# Mutating a minibinder against a Streptomycetaceae short-chain dehydrogenase

The binder covers a largely hydrophobic surface of a short-chain dehydrogenase from Streptomycetaceae, made up of an exposed β-strand and the helices on either side. The starting design, a 63-residue minibinder, pairs its first strand with the target's strand and rests the rest of its sheet against those helices.

Target sequence: MAGICADEPLTMLVNNAGVAHYMPLAELPADKARELVHVKVVAPTLLTRAAVAGMQERGEGKIVNVAGMIAFSGPADKSVMPRRAVYAGSLAHLVAMSQTLSAELADTGVQVQALCPGVVATEFHSRQGIDMSVVPRMSADDVVTAGLRGLELGEVVCAPGVEDTGLLDAVFRADLAAFGGQSPELASRYRAG

Starting binder: SGAVGVAQLASGKILELEVRPDGSIVLISKIETPFKKPPLLMEDEDYVYVRVDDDTTARIRKR

Computed backbone of the complex, before any changes:
Amino acid sequence: MAGICADEPLTMLVNNAGVAHYMPLAELPADKARELVHVKVVAPTLLTRAAVAGMQERGEGKIVNVAGMIAFSGPADKSVMPRRAVYAGSLAHLVAMSQTLSAELADTGVQVQALCPGVVATEFHSRQGIDMSVVPRMSADDVVTAGLRGLELGEVVCAPGVEDTGLLDAVFRADLAAFGGQSPELASRYRAG
Amino acid sequence: SGAVGVAQLASGKILELEVRPDGSIVLISKIETPFKKPPLLMEDEDYVYVRVDDDTTARIRKR
């Protein structure tokens, strides 16, 4: 990274590669699964790792991980969404990594955002082989506008198509409550009797 | 091959970066821009979009 930048400050990193595969996991070729994981997990991890040390040292930097609302679609029924386990899981990784790193870098002057543009699936019935490129979606200009405004607002998860910010906030609050409420005792629902 | 990330330098230069399977980071391209503020990038299947000012989005072909 340093040689590539010629010691000039790197001020913004955007992890934005767009590869998606919509098919049953058993039918996903190994090379396509590796491609998804490489593009949405490995590459953002290594690029962020390489960029973050200099940003921390200077006390300034922005990292935007372009994920997607599909990260939150895991429970959706196959009658509503095409099969996308590796894709959805890879995007969920980006969201979790972004939230965690943002908290670790709090007060450093470095911002980390998971930008989660959406897909409007309610007008379509999911089928084997449906072309997701025809699904209505927000314009690139509007997504960029939301991402930039989200950085100004200090948003860690930016969801341009979600009007009610309380929806995801409630999920993340429940996650922390579950994590903090753990006990070394086996939960009673797993005990005989 | 293809770009997997984009970085902006303080000068406004935009770097298109690839991470190879072995984990090495490779510079794919360097793009000069008249604007010094960092842009936000978006993508579709064929393009990466870079905001270069409030009213202008540049488009970079993927691969």
């Amino acid at each position: 990274m340093a040689g590539i930048c010629a010691d000039e400050p790197l001020t913004m990193l955007v992890n934005n590669a767009g590869v998606a595969h919509y098919m049953p996991l058993a039918e996903l070729p190994a090379d396509k699964a590796r491609e998804l994981v490489h593009v949405k997990v490995v590459a953002p991890t290594l690029l962020t790792r390489a960029a973050v040390a200099g940003m921390q040292e200077r006390g300034e930097g922005k990292i935007v991980n372009v994920a997607g609302m599909i990260a939150f679609s895991g429970p959706a029924d196959k009658s509503v969404m095409p099969r996308r386990a590796v894709y959805a899981g890879s995007l969920a990784h980006l969201v979790a990594m972004s939230q965690t790193l943002s908290a670790e870098l709090a007060d450093t002057g470095v911002q980390v955002q998971a930008l989660c543009p959406g897909v409007v699936a309610t007008e379509f019935h999911s089928r084997q082989g449906i072309d997701m490129s025809v699904v209505p979606r927000m314009s690139a200009d509007d997504v960029v506008t939301a991402g930039l405004r989200g950085l100004e607002l200090g948003e860690v998860v930016c969801a341009p198509g979600v009007e009610d910010t309380g929806l995801l906030d409630a999920v993340f609050r429940a996650d922390l409550a579950a994590f903090g409420g753990q006990s070394p005792e086996l939960a009673s629902r797993y005990r005989a009797g | 091959s293809g770009a997997v990330g984009v970085a902006q330098l303080a000068s406004g230069k935009i770097l298109e970066l690839e991470v190879r399977p072995d984990g090495s980071i490779v510079l794919i391209s360097k793009i000069e821009t008249p604007f010094k503020k960092p842009p936000l990038l978006m993508e579709d299947e064929d393009y990466v979009y870079v905001r270069v000012d409030d009213d202008t989005t540049a488009r970079i072909r993927k691969r």

All structures here are models, and the changes in binding are estimates that no experiment has checked. Mutations are always in the binder, and each variant is compared with its parent, the best design up to that point.

## 1. L17A+K62N

With L17A+K62N, predicted affinity falls sharply. In the parent, binder L17 on the second strand packs against target M1 and L47, while binder K62 makes no stable contact. The variant cannot be placed on the target with confidence. Loss of the leucine's hydrophobic bulk is the likelier cause, though neither mutation is tested alone. The starting design remains the parent.

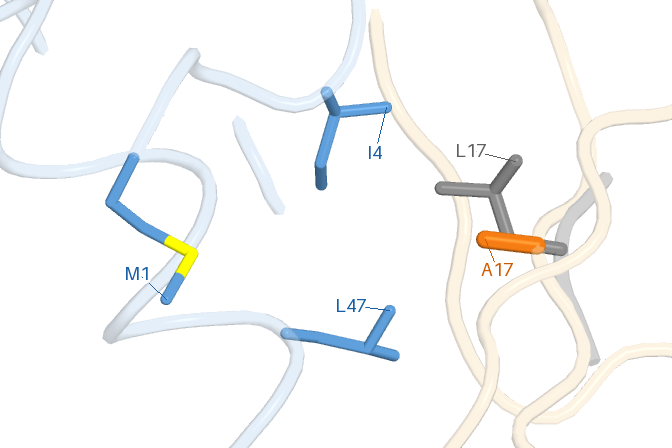
L17A near target M1, I4 and L47, with the old side chain in gray, the new one in orange and target residues in blue. Here and below, any dashes link polar atoms that lie close in one sampled model; the text counts only contacts that most of the models share.

## 2. G5A+E43F

G5A+E43F is expected to enhance affinity. Binder G5, in the first strand, only grazes target V14 and L47, whereas alanine packs against target N15. On the fourth strand, binder E43 lies against target N16 and A17, and phenylalanine keeps the N16 contact. Binder V4 gains backbone hydrogen bonds to target N16 and A17, although contacts with target L46 and M12 are lost elsewhere.

Replacing glycine may steady the strand, and removing a charge may make this region easier to bury. Their contributions cannot be separated, and both mutations are carried forward.

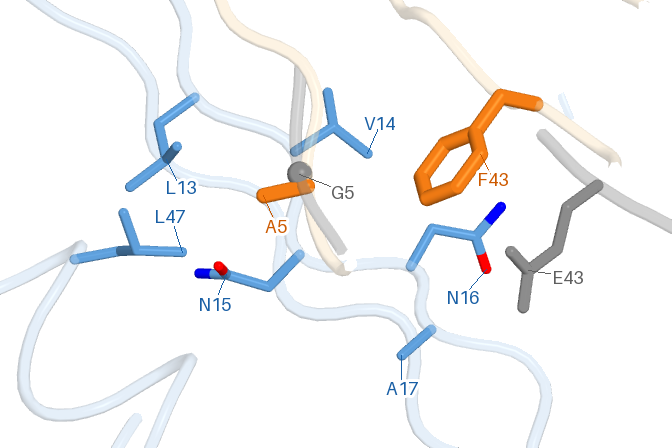
G5A+E43F beside target V14, N15, N16 and A17, with the old binder laid onto the new pose.

## 3. A7F

Predicted affinity drops with A7F. Binder A7, in the first strand, packs against target L10. Phenylalanine also reaches target M1 and L13, but binder V4 loses its contact with target A43. The ring may be too large to fit without disturbing the strand, so the parent keeps alanine.

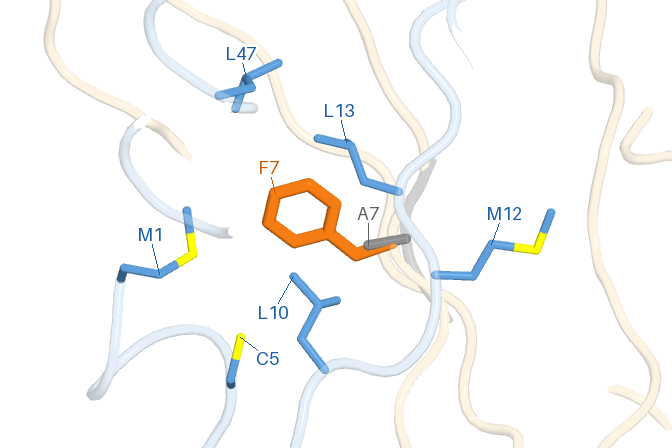
A7F among target M1, L10 and L13.

## 4. L15M+P21R

L15M+P21R leaves predicted affinity about the same. On the second strand, binder L15 contacts target I4 and C5, and methionine retains only I4. In the following loop, arginine packs against target H38, which binder P21 only brushes. These small changes may offset each other or may each matter little. Neither is kept.

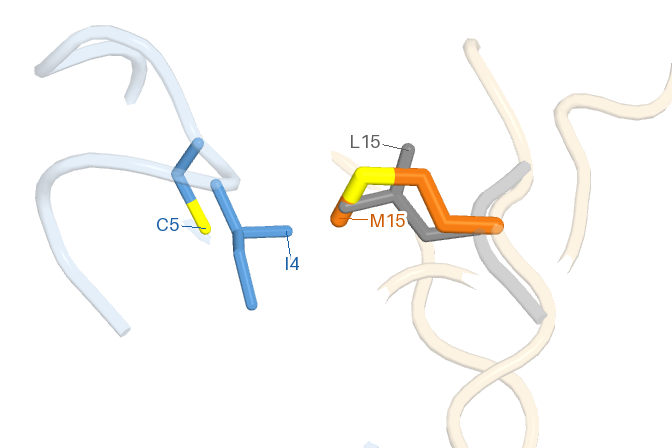
L15M beside target I4 and C5.

## 5. R59M+R61H

R59M+R61H is expected to have little effect on affinity. Both positions lie on the binder's sixth strand and have no stable target contact before or after mutation, which probably explains the tolerance. Binder V4 loses a contact with target V39 at no evident cost. The parent stands.

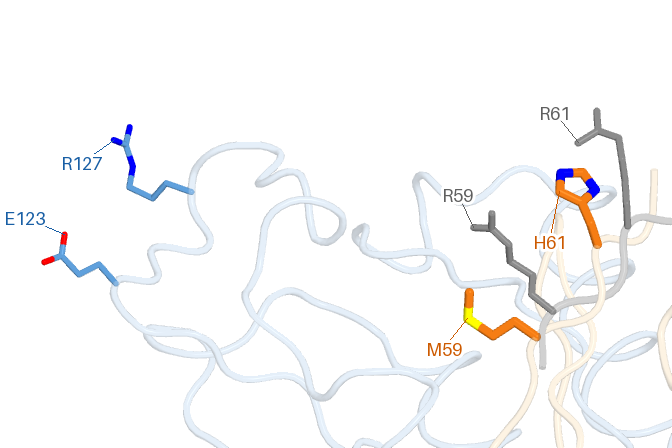
R59M+R61H with target E123 and R127.

## 6. V6L+P38E

With V6L+P38E, predicted affinity holds steady. Binder position 6 hydrogen-bonds to target V14 through the backbone, which leucine does just as valine does. Binder P38, in a loop, only skims target T11 and M12, and glutamate finds no lasting partner. The backbone bond from binder V4 to target A17 disappears without an apparent penalty. Neither mutation is adopted.

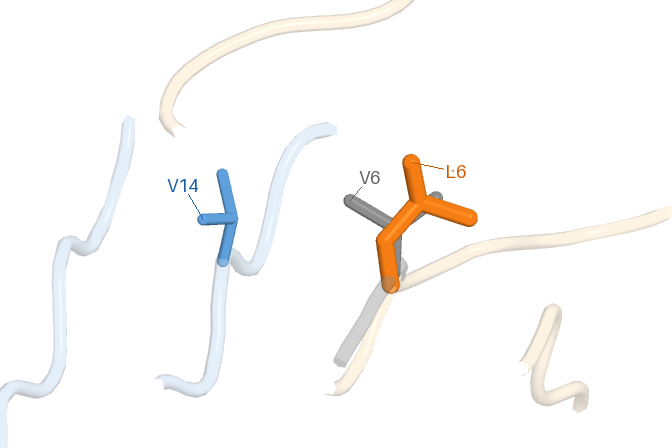
V6L beside target V14.

## 7. P38Q

P38Q makes no appreciable difference to predicted affinity. Like glutamate, glutamine gives up the proline's faint contact with target T11 and M12. Binder V4 again loses its bond to target A17, and binder R51 no longer touches target V144. Position 38 appears to contribute little, and the parent is unchanged.

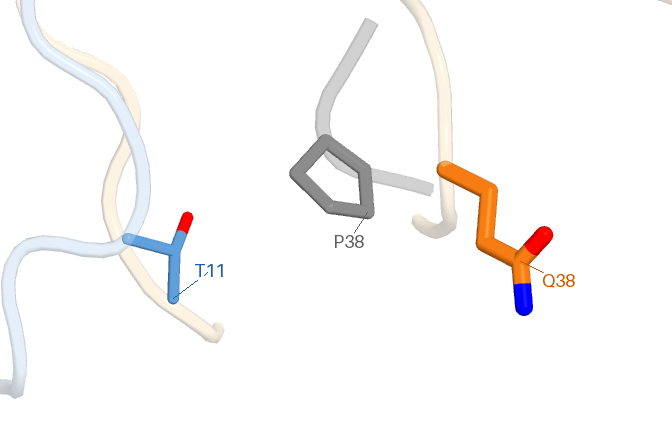
P38Q near target T11.

## 8. A7Y

A7Y is expected to reduce affinity. Where binder A7 contacts target L10, tyrosine spreads across target M1, C5, L10, L13 and A51 and hydrogen-bonds to the backbone of target L47. Binder P39 and L40 also gain contacts, so the contacts alone do not explain the decline. As with phenylalanine, crowding is a plausible cost. Alanine stays.

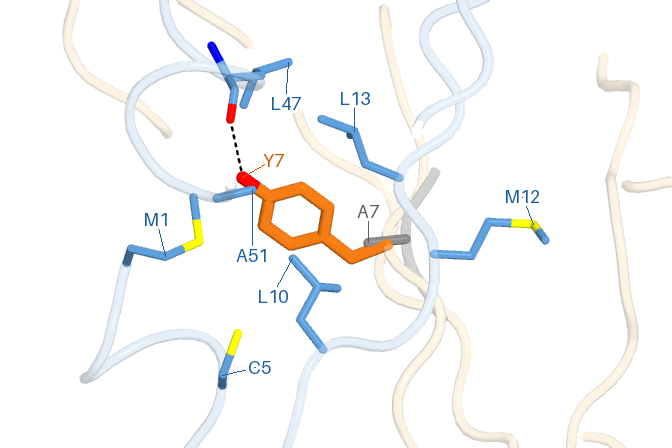
A7Y among target M1, C5, L10, L13, L47 and A51.

## 9. Y47A

Predicted affinity is essentially unchanged by Y47A. Neither tyrosine nor alanine at this position on the binder's fifth strand holds a contact with the target, so the ring seems dispensable for the interface. Binder L40 loses contact with target V144 without a clear effect. The mutation is not carried forward.

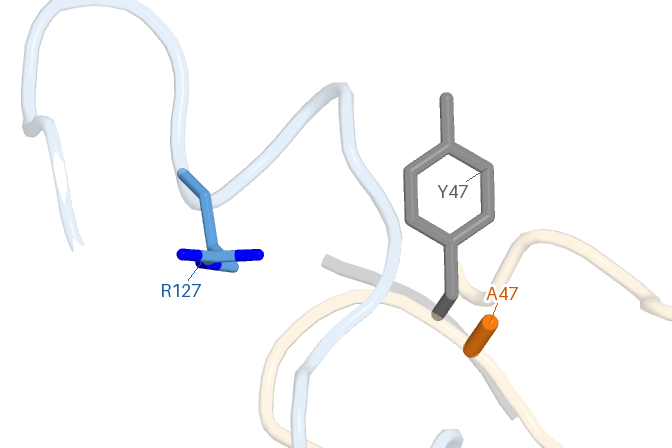
Y47A with target R127.

## 10. R59H

R59H leaves expected affinity level with the parent's. Histidine forms a hydrogen bond to target D141, where binder R59 has no stable partner. Meanwhile, binder L41 picks up target V144 and L148 as binder L40 loses those residues and G147. The new bond may only replace one with water, or the rearranged packing may cancel its benefit. The parent keeps arginine.

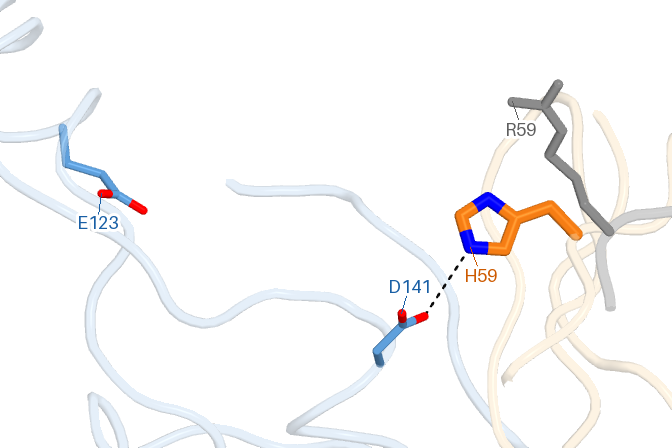
R59H near target E123 and D141.

## 11. A5F+L9V

A5F+L9V lowers predicted affinity. Phenylalanine at binder position 5 makes a backbone bond to target V14 but loses alanine's packing on target N15. Binder L9 contacts target C5, E8 and L10, whereas valine packs against and hydrogen-bonds to target T11. Binder V4 also loses its backbone bonds to target N16 and A17.

The first strand appears to shift along its partner. Either the bulky ring or the shorter valine could be responsible, and both are dropped.

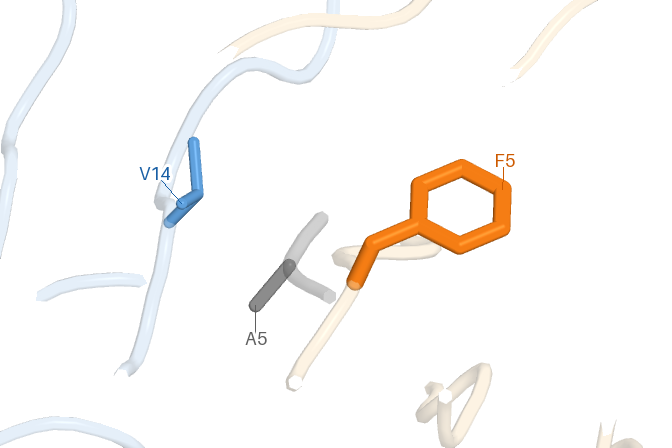
A5F beside target V14, with the old binder laid onto the new pose.

## 12. L40F

With L40F, predicted affinity rises. Binder L40, on the fourth strand, occupies a hydrophobic pocket lined by target V64, V144, G147 and L148. Phenylalanine keeps these contacts and extends to target L151. Nearby, binder P39, L41 and F43 gain packing on target L148, M12 and V14, respectively.

Target G147 has no side chain, which probably leaves room for a ring to fill the pocket more completely. This variant becomes the parent.

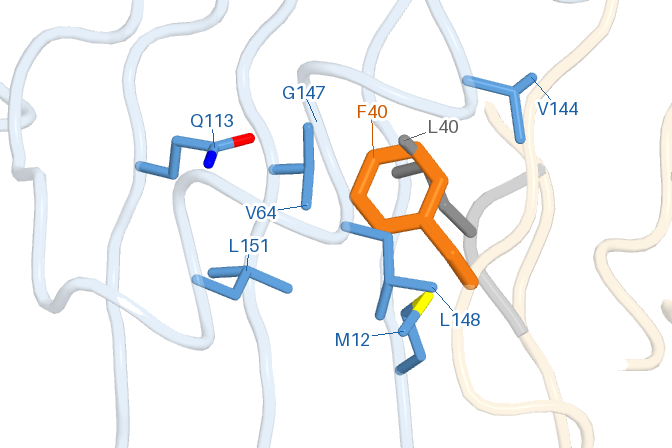
L40F among target V64, V144, G147, L148 and L151.

## 13. A5D+F43V

Affinity is expected to fall with A5D+F43V. Aspartate at binder position 5 keeps the contact with target N15, adds target L47 and hydrogen-bonds to the backbone of target N16 and A17. Valine at position 43 retains the backbone bond to target N16 but loses phenylalanine's packing on target V14 and N16. Binder F40 also slips away from target G147 and L151.

Burying a charge and removing a ring could each outweigh the new hydrogen bonds. Neither mutation is kept.

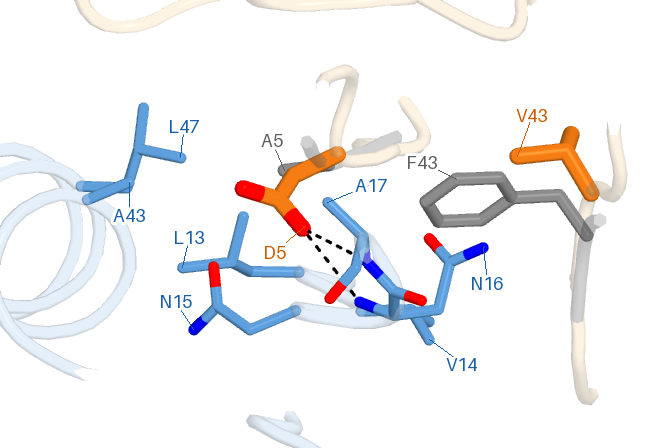
A5D+F43V near target V14, N15, N16, A17 and L47.

## 14. P39L+M42L

P39L+M42L raises predicted affinity. Both fourth-strand positions keep their partners: binder residue 39 packs on target L148, and residue 42 on target V143 and V144. Binder F40 now also reaches target L115, and binder Q8 packs against target M12. Binder D54 comes close to target E152, a potentially repulsive pairing.

Leucine may suit the strand better than proline, and it is less flexible than methionine, so either change could help seat the sheet. Both pass into the new parent.

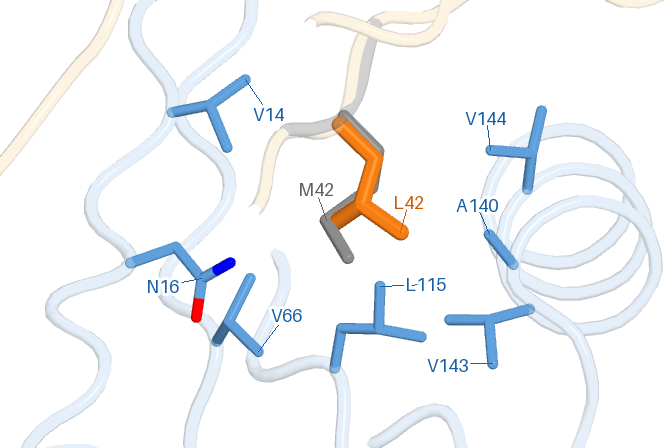
M42L near target V14, V143 and V144.

## 15. A7S

A7S is expected to weaken binding. Serine keeps binder A7's contact with target L10 and adds target L13, but its hydroxyl finds no hydrogen-bond partner on the target. Binder A5, Q8 and L15 lose packing on target N15, M12 and I4, respectively. Together with the aromatic variants, this suggests a site that prefers a side chain both small and nonpolar. Alanine is retained.

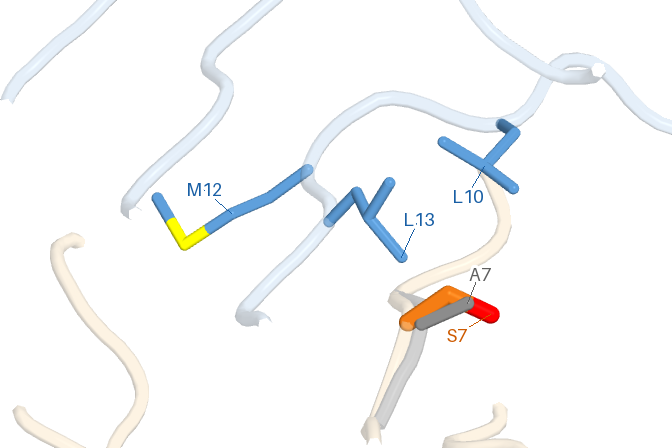
A7S beside target L10, M12 and L13.

## 16. Q8E+T57V

Predicted affinity declines with Q8E+T57V. Glutamate preserves binder Q8's hydrogen bonds to target T11 and M12 and its packing on M12, but introduces a charge. On the sixth strand, valine still touches target D141 but cannot make binder T57's hydrogen bond. Binder A10 loses a backbone bond to target E8, and binder L15 loses target I4 and C5.

The new charge or the missing hydroxyl could account for the result. The parent stays as it is.

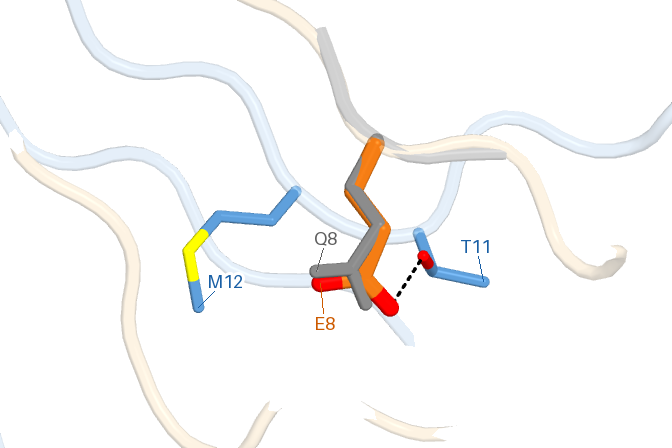
Q8E beside target T11 and M12.

## The best design and what the target favors

Variant 14 is the best overall, carrying G5A+P39L+L40F+M42L+E43F. Its interface is modeled with confidence, and its predicted affinity is far above that of the starting design.

Final binder: SGAVAVAQLASGKILELEVRPDGSIVLISKIETPFKKPLFLLFDEDYVYVRVDDDTTARIRKR

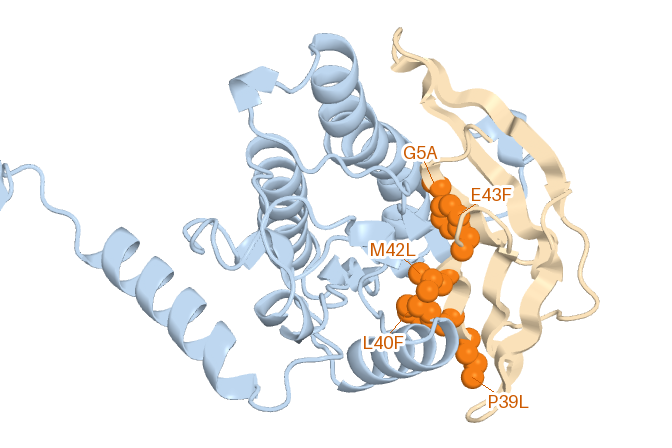
The final complex, with the target in pale blue, the binder in pale orange and side chains that differ from the start as orange spheres.

The predictions favor a binder whose first strand, through V4, V6, Q8 and A10, pairs with the target backbone from P9 to N16. Alanine suits binder positions 5 and 7. Aromatics and serine fare worse at 7, as do the paired variants that put phenylalanine or aspartate at 5.

On one side of that strand, the models favor keeping binder L9 and L17 against the hydrophobic patch around target M1, C5, L10 and L47. On the other, they favor phenylalanine at binder position 40, in the pocket around target V64, G147 and L151. This is the only gain traced to a single mutation. Binder L39, L42 and F43 extend the nonpolar surface, though each is supported only as part of a pair.

Binder Q8 and T57 are best kept neutral and polar, facing target T11 and D141, while the changes tried at binder positions 38, 47, 59 and 61 matter little. Overall, the predictions argue against trimming the large hydrophobic side chains or crowding the paired strand, even when a substitution adds contacts.